Client: How does the starting design sit on its target, a cytochrome P450 from Photobacterium aquae, or possibly one domain of it?

Target: MEPLMEKDVISAEQKLKASMIASDVALLDELLSDDLVFINYFGYRLTKQDDIEAHRSGLLSIESIVFSDLQIKPHGDCAMVYVNAEIKGQYDGVKANGCFAFTRLWQKLGQNLQVVSAHSTLLSKLP

Starting antibody Fv: VH: EVQLQQSGAELVRPGALVKLSCKASGFKIFLFPLHWVKQRPEQGLELIGWILLLLGILIYDPKFQDKASITADTSSNTAYLQLSSLTSEDTAVYYCARAMQGTLYYWGQGTTLTVSS VL: DIKMTQSPSSMSASLGESVTITCKASRDISKILSWYQQKPWKSPKTLIYYDGDLFDGVPSRFSGSGSGQDYSLTISSLESDDTATYYCLQANIEPSTFGSGTKLELK

Structure prediction before any mutation:
Amino acid sequence: MEPLMEKDVISAEQKLKASMIASDVALLDELLSDDLVFINYFGYRLTKQDDIEAHRSGLLSIESIVFSDLQIKPHGDCAMVYVNAEIKGQYDGVKANGCFAFTRLWQKLGQNLQVVSAHSTLLSKLP
Amino acid sequence: EVQLQQSGAELVRPGALVKLSCKASGFKIFLFPLHWVKQRPEQGLELIGWILLLLGILIYDPKFQDKASITADTSSNTAYLQLSSLTSEDTAVYYCARAMQGTLYYWGQGTTLTVSS
Amino acid sequence: DIKMTQSPSSMSASLGESVTITCKASRDISKILSWYQQKPWKSPKTLIYYDGDLFDGVPSRFSGSGSGQDYSLTISSLESDDTATYYCLQANIEPSTFGSGTKLELK
Repeated sequence: MEPLMEKDVISAEQKLKASMIASDVALLDELLSDDLVFINYFGYRLTKQDDIEAHRSGLLSIESIVFSDLQIKPHGDCAMVYVNAEIKGQYDGVKANGCFAFTRLWQKLGQNLQVVSAHSTLLSKLP
Repeated sequence: EVQLQQSGAELVRPGALVKLSCKASGFKIFLFPLHWVKQRPEQGLELIGWILLLLGILIYDPKFQDKASITADTSSNTAYLQLSSLTSEDTAVYYCARAMQGTLYYWGQGTTLTVSS
Repeated sequence: DIKMTQSPSSMSASLGESVTITCKASRDISKILSWYQQKPWKSPKTLIYYDGDLFDGVPSRFSGSGSGQDYSLTISSLESDDTATYYCLQANIEPSTFGSGTKLELK
């Protein structure tokens, strides 16, 4: 298995950002592993289907995501991503703006590069 | 198919405490706002409050803040309304409802609570 | 708290007539208002949300309109199935508040 290239992870991170902003459930289905566990900043464990449902239902509406301090640490067919994200959006029409620290684990399996684990921590709320 | 199945009718004495349940099927309760609504006999609808677990939101109408406690259990996919210090004014039908942006789209069948000495 | 003044409290009308029920908010609620129908011994049923959008399965003889503080529900060509109590709900300003209800009876 060839090492996962940093450029591939950067491209995947941009696709993930775009899919979340567009609520592109087909692209999210492609980028998220069926085994995904995402621990959100309240400590809830979300599956891939939970994340897709939030987008598909229209509950989650993301206006913008701005990444900063992106670090990528490849480990064979996996990569750890550490990134800060300023997110402006709404959940059920309630503003949920904030700055978050994310850890994401990407795994390459064949041609697929997917998020298999994610964790977010709230750094600050924004108006 | 979205469904909200509420617990059965309750007959209780004044001063008691009761816990009403609302079991969701067809969706996970932590993703959606869930509301509780009170309706006294031959009277209108009153919002008690609502919960959205994913964002840690719990809102009560001030009239119910010392009367009602709204909780939910994600493992059983069930929401609860606890009512304390019961009086005859608490005799009512209680509804749970799944909402989106403040509109109550899916309603439970209601639970009749009777407070009688 | 937002007071919702619903009028009339009750009304009678004949089959085929058109009726209008009003809700007035004590402050601007920016069209974040919904309408519900409740028949005796049954849960309320969603009719209309926001700017007059009909919930799935609601007949087109139901319509909603309004802005700011003043909102109305119109039922055209009344049918016997329309005998019910109707409620508005504002959800723009917490706590959300229901109108007091309008009981509609057919003559």

Consultant: All structures and binding effects here are computed, with no experimental measurements. Numbering is sequential along each chain; binder residues are marked VH or VL, and unmarked ones are the target's.

The VH loops make the contacts. In CDR-H1, VH Lys28 forms a salt bridge with helical Asp50, beside a hydrophobic patch. CDR-H2 leucines cover strand residues Tyr44 and Tyr91, while CDR-H3 reaches loop residues Gly58, Leu59 and Asp92.

Client: What comes of the first trial, alanine in place of VH Leu55?

Consultant: It is expected to enhance affinity and is carried forward. Alanine still touches Tyr91, and VH Leu54 gains Tyr44, perhaps because a smaller neighbor lets the loop settle.

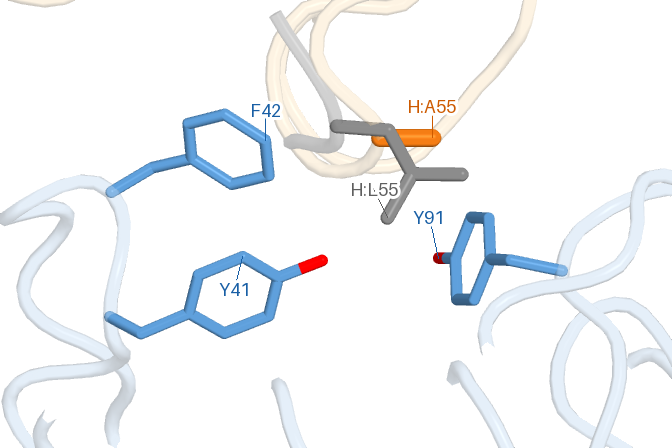
Alanine in place of VH Leu55 near Phe42 and Tyr91, with the old side chain gray, the new orange and the target blue. Here and below, any dashes link polar atoms that lie close in one sampled model; the discussion ignores those that don't recur across predictions.

Client: And arginine in place of VH Gly56, with lysine in place of VH Met100?

Consultant: The modelled interface improves, so both stay. Glycine only grazed Phe42; arginine lies against it and hydrogen-bonds to its backbone. Lysine keeps methionine's contacts with Gly58 and Leu59 and adds a bond to the Ser57 backbone. Long hydrogen-bond donors suit exposed carbonyls, though either substitution could be responsible.

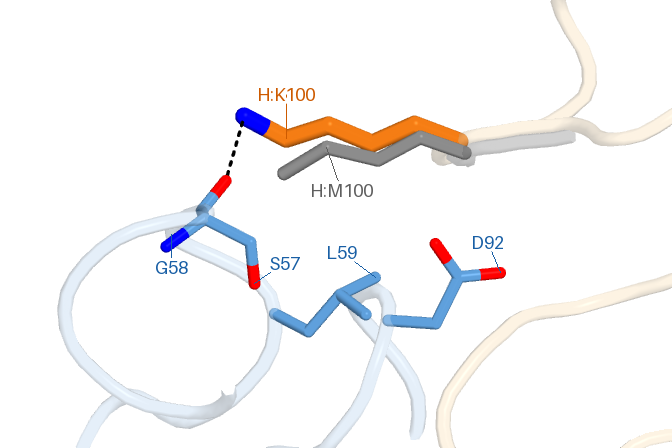
Lysine in place of VH Met100, near Ser57, Gly58 and Leu59.

Client: What about asparagine in place of VH Lys28 and glutamine in place of VH Arg56?

Consultant: That comes out far behind the best design so far in the prediction. The Asp50 salt bridge becomes a neutral hydrogen bond, and glutamine touches Phe42 without bonding to its backbone. Either loss may matter.

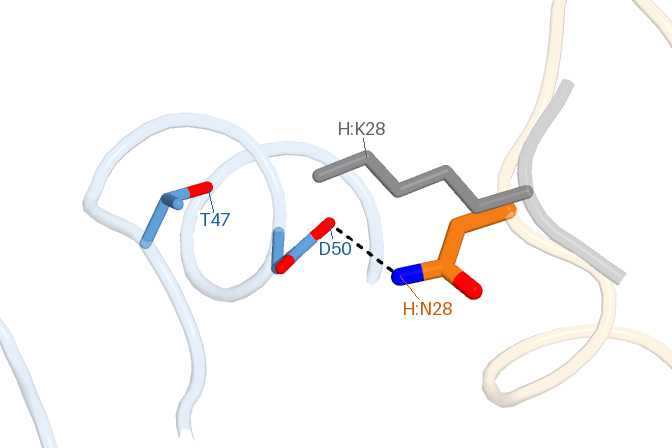
Asparagine in place of VH Lys28, near Thr47 and Asp50.

Client: Tyrosine in place of VH Lys28, and leucine in place of VH Arg56?

Consultant: These are predicted to diminish binding greatly. No reliable pose emerges, but chemically tyrosine cannot form the salt bridge, and leucine's side chain cannot hydrogen-bond to Phe42.

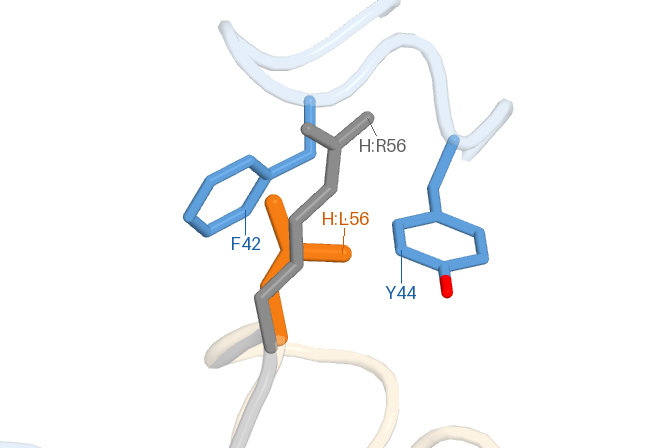
Leucine in place of VH Arg56, overlaid on the earlier pose near Phe42 and Tyr44.

Client: How about tryptophan in place of VH Leu31, with isoleucine in place of VH Leu53?

Consultant: The modelled interface deteriorates sharply, leaving the pose uncertain. The leucines lay against Asp50 and Glu53, and against Tyr44, respectively. A bulky ring or branching near the backbone might disturb that fit.

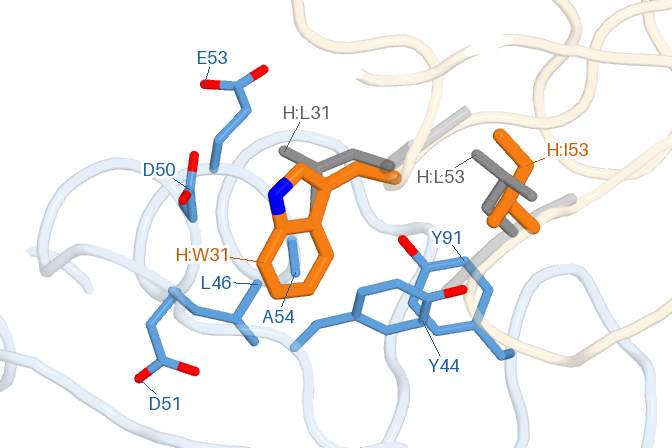
Tryptophan in place of VH Leu31 and isoleucine in place of VH Leu53, near Tyr44, Asp50, Glu53 and Tyr91.

Client: Suppose leucine returns in place of VH Ala55?

Consultant: Predicted affinity is about unchanged, and alanine stays. Leucine touches Val94 as well as Tyr91, while VH Pro33 loses Leu59. Alanine's earlier advantage apparently depends on its surroundings.

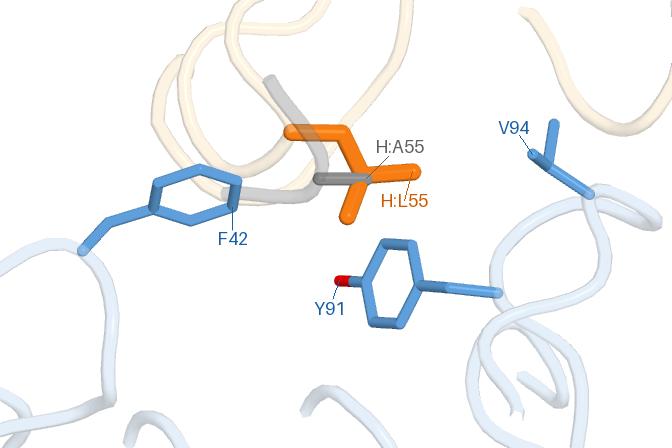
Leucine in place of VH Ala55, near Tyr91 and Val94.

Client: Next, phenylalanine in place of VH Leu53 and asparagine in place of VL Asp53?

Consultant: The pair is predicted to boost binding and joins the best design so far. Phenylalanine rests on Tyr44 without leucine's backbone hydrogen bond, while VH Arg56 now touches and bonds to that tyrosine. Neither VL residue contacts the target steadily. Aromatic packing is a plausible cause, but removing the VL charge could contribute.

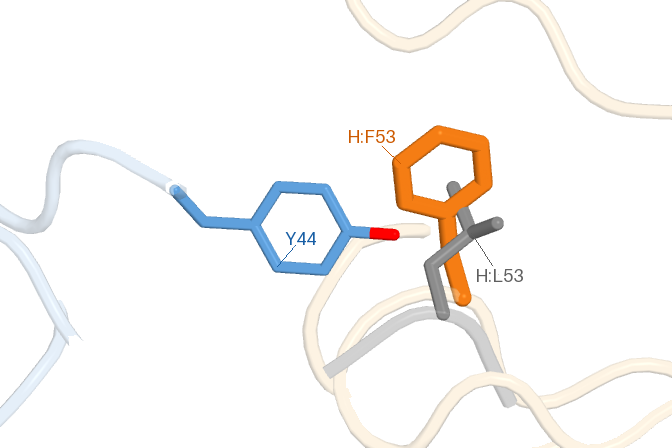
Phenylalanine in place of VH Leu53, beside Tyr44.

Client: What of leucine in place of VH Gln101 and tyrosine in place of VL Glu94?

Consultant: They come out about level in the prediction and are not kept. Leucine preserves both the packing on Asp92 and the hydrogen bond, which uses the binder's backbone. The VL position has no steady contact either way.

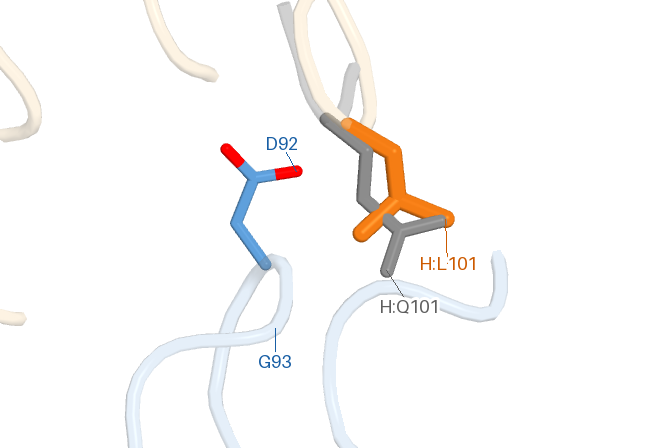
Leucine in place of VH Gln101, near Asp92 and Gly93.

Client: And glycine in place of VH Leu31?

Consultant: This substitution alone is expected to reduce affinity greatly. Packing on Asp50 and Glu53 disappears, along with a backbone bond to Tyr91; glycine merely brushes Leu59. Leucine probably both fills this space and steadies the loop.

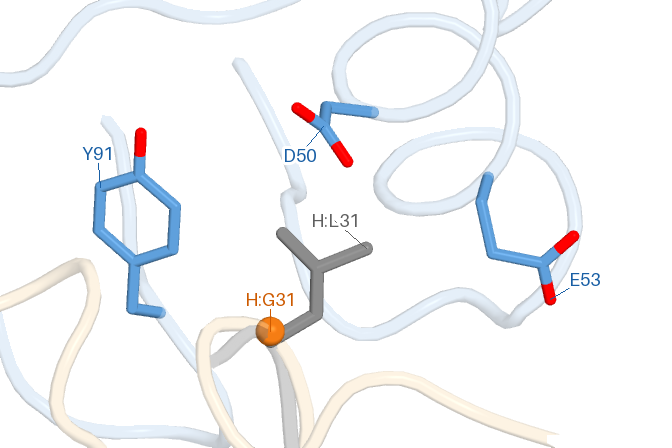
Glycine in place of VH Leu31, near Asp50, Glu53 and Tyr91.

Client: Alanine in place of VH Phe53, plus tyrosine in place of VH Leu104?

Consultant: The design falls far behind in the prediction. Alanine makes a backbone bond to Tyr44, but the ring's packing is gone, and VH Arg56 loses Tyr44 too. That seems the likelier cause, although VH position 104, without steady target contact, could act indirectly.

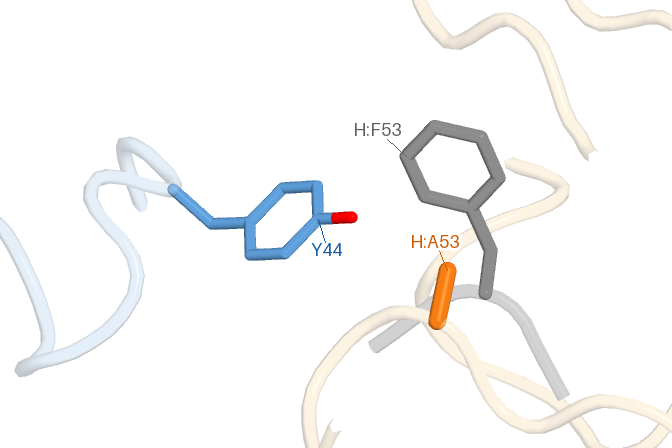
Alanine in place of VH Phe53, beside Tyr44.

Client: What happens with glutamine in place of VH Phe53 and leucine in place of VH Gln101?

Consultant: Predicted binding diminishes. Again a backbone bond replaces packing on Tyr44, and VH Arg56 loses its bond there. Leucine keeps the Asp92 contacts and seemed tolerated earlier, which points toward the missing ring.

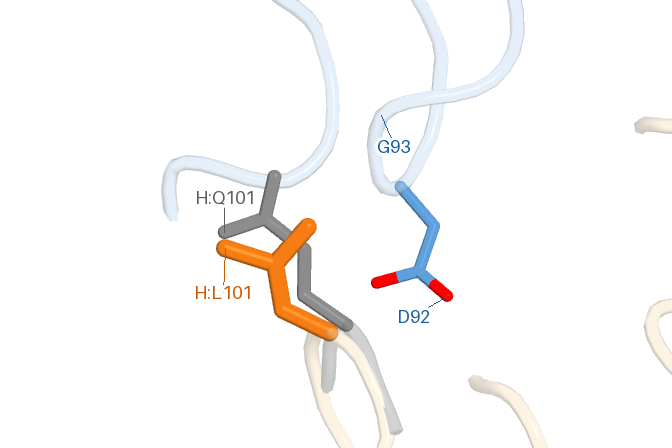
Leucine in place of VH Gln101, with Asp92 and Gly93.

Client: Aspartate in place of VH Arg56, with proline in place of VH Lys100?

Consultant: A large reduction in affinity is expected, with no dependable pose. Both donors to the target's backbone, at Phe42 and Ser57, are removed. Aspartate may also repel this acidic surface, and proline may distort CDR-H3.

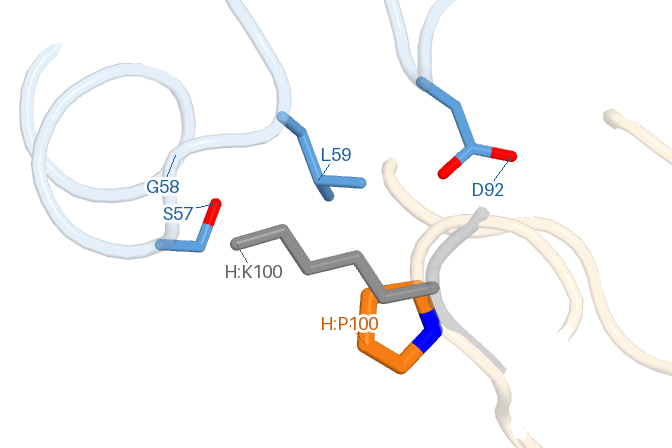
Proline in place of VH Lys100, overlaid on the earlier pose near Ser57, Gly58 and Leu59.

Client: Serine in place of VH Phe32, and isoleucine in place of VH Arg56?

Consultant: The modelled interface deteriorates severely, and the binder cannot be placed with confidence. Serine is probably too small to span Glu53, Ser57 and Leu59 as phenylalanine did, and isoleucine lacks arginine's bonding groups.

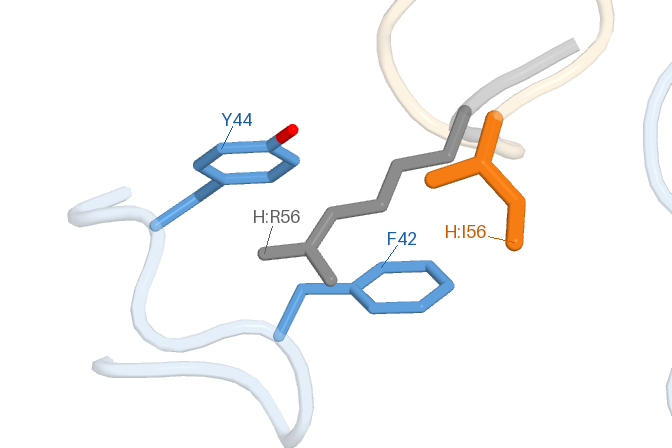
Isoleucine in place of VH Arg56, overlaid on the earlier pose near Phe42 and Tyr44.

Client: How do serine in place of VH Trp50 and histidine in place of VH Leu52 fare?

Consultant: They come out far behind in the prediction. Tryptophan's faint contact with Asp92 vanishes, and histidine only skims Asp92 where leucine lay against Tyr91. VH Arg56 also loses Tyr44, suggesting that CDR-H2 shifts.

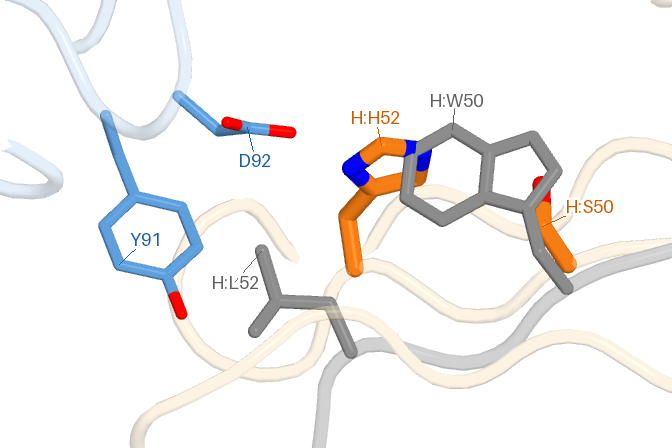
Serine in place of VH Trp50 and histidine in place of VH Leu52, near Tyr91 and Asp92.

Client: Tyrosine in place of VH Phe32, with asparagine in place of VH Arg56?

Consultant: Together they are expected to reduce affinity. Tyrosine retains the ring's contacts and adds a hydrogen bond to Glu53. The shorter asparagine, however, only touches Phe42, and losing arginine's bonds there and at Tyr44 probably outweighs that addition.

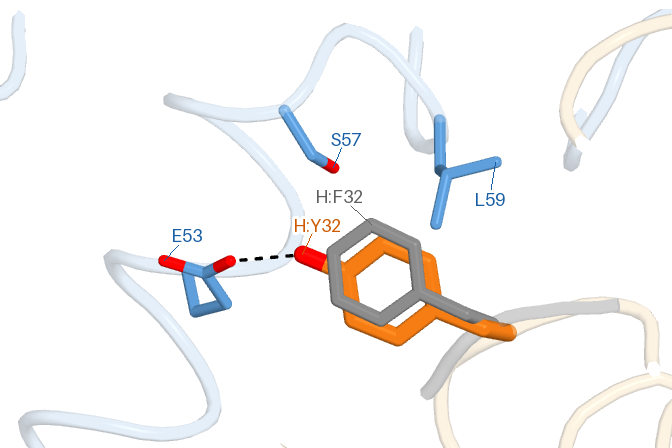
Tyrosine in place of VH Phe32, near Glu53, Ser57 and Leu59.

Client: And methionine in place of VH Leu52, with alanine in place of VH Gln101?

Consultant: These are predicted to diminish binding sharply. Methionine keeps Tyr91 and adds Asp92; alanine keeps the backbone bond to Asp92 but loses the packing. Such modest contact changes do not fully explain the drop.

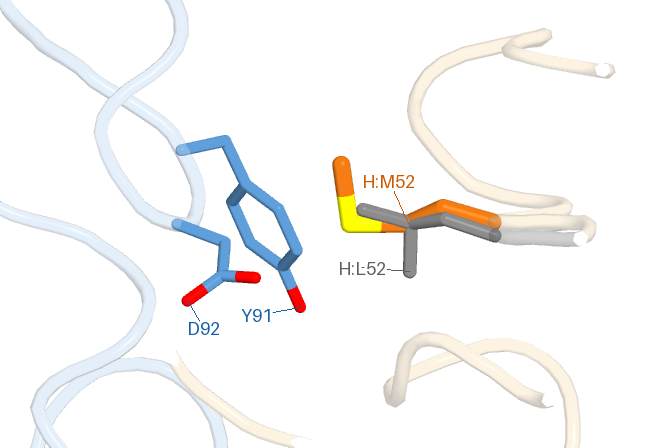
Methionine in place of VH Leu52, near Tyr91 and Asp92.

Client: Which design is best overall?

Consultant: The one with VH Phe53, Ala55, Arg56 and Lys100, plus VL Asn53. It comes out far ahead of the start in the prediction, with a confidently modelled interface.

Final design: VH: EVQLQQSGAELVRPGALVKLSCKASGFKIFLFPLHWVKQRPEQGLELIGWILFLARILIYDPKFQDKASITADTSSNTAYLQLSSLTSEDTAVYYCARAKQGTLYYWGQGTTLTVSS VL: DIKMTQSPSSMSASLGESVTITCKASRDISKILSWYQQKPWKSPKTLIYYDGNLFDGVPSRFSGSGSGQDYSLTISSLESDDTATYYCLQANIEPSTFGSGTKLELK

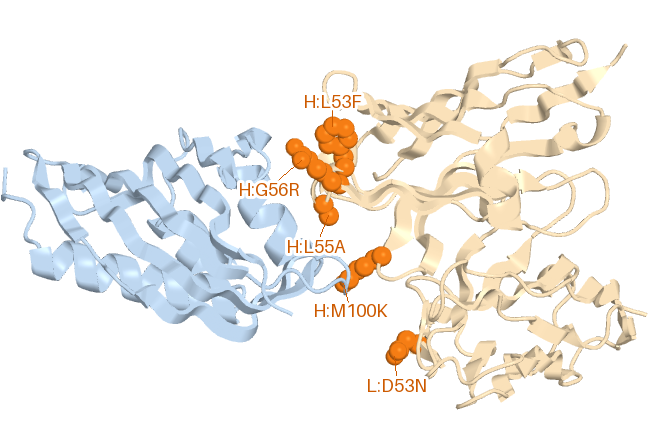
The final complex, with the target pale blue, the binder pale orange and side chains that differ from the start as orange spheres.

Client: So what does this target want from a binder?

Consultant: The predictions favor long, positively charged side chains around a hydrophobic center: VH Lys28 at Asp50, VH Arg56 at Phe42 and Tyr44, and VH Lys100 at the Ser57 backbone. In the center they favor VH Leu31 against Asp50 and Glu53, VH Leu52 on Tyr91, and aromatic rings at VH 32 over Leu59 and VH 53 on Tyr44. VH 55 accepts alanine or leucine, and VH 101 appears to accept glutamine or leucine against Asp92.

They argue against stripping the side chain from VH 31, replacing VH Arg56, or trading packing on Tyr44 for a backbone hydrogen bond. Most substitutions came in pairs, so apart from VH 31 and 55, these individual preferences remain inferences.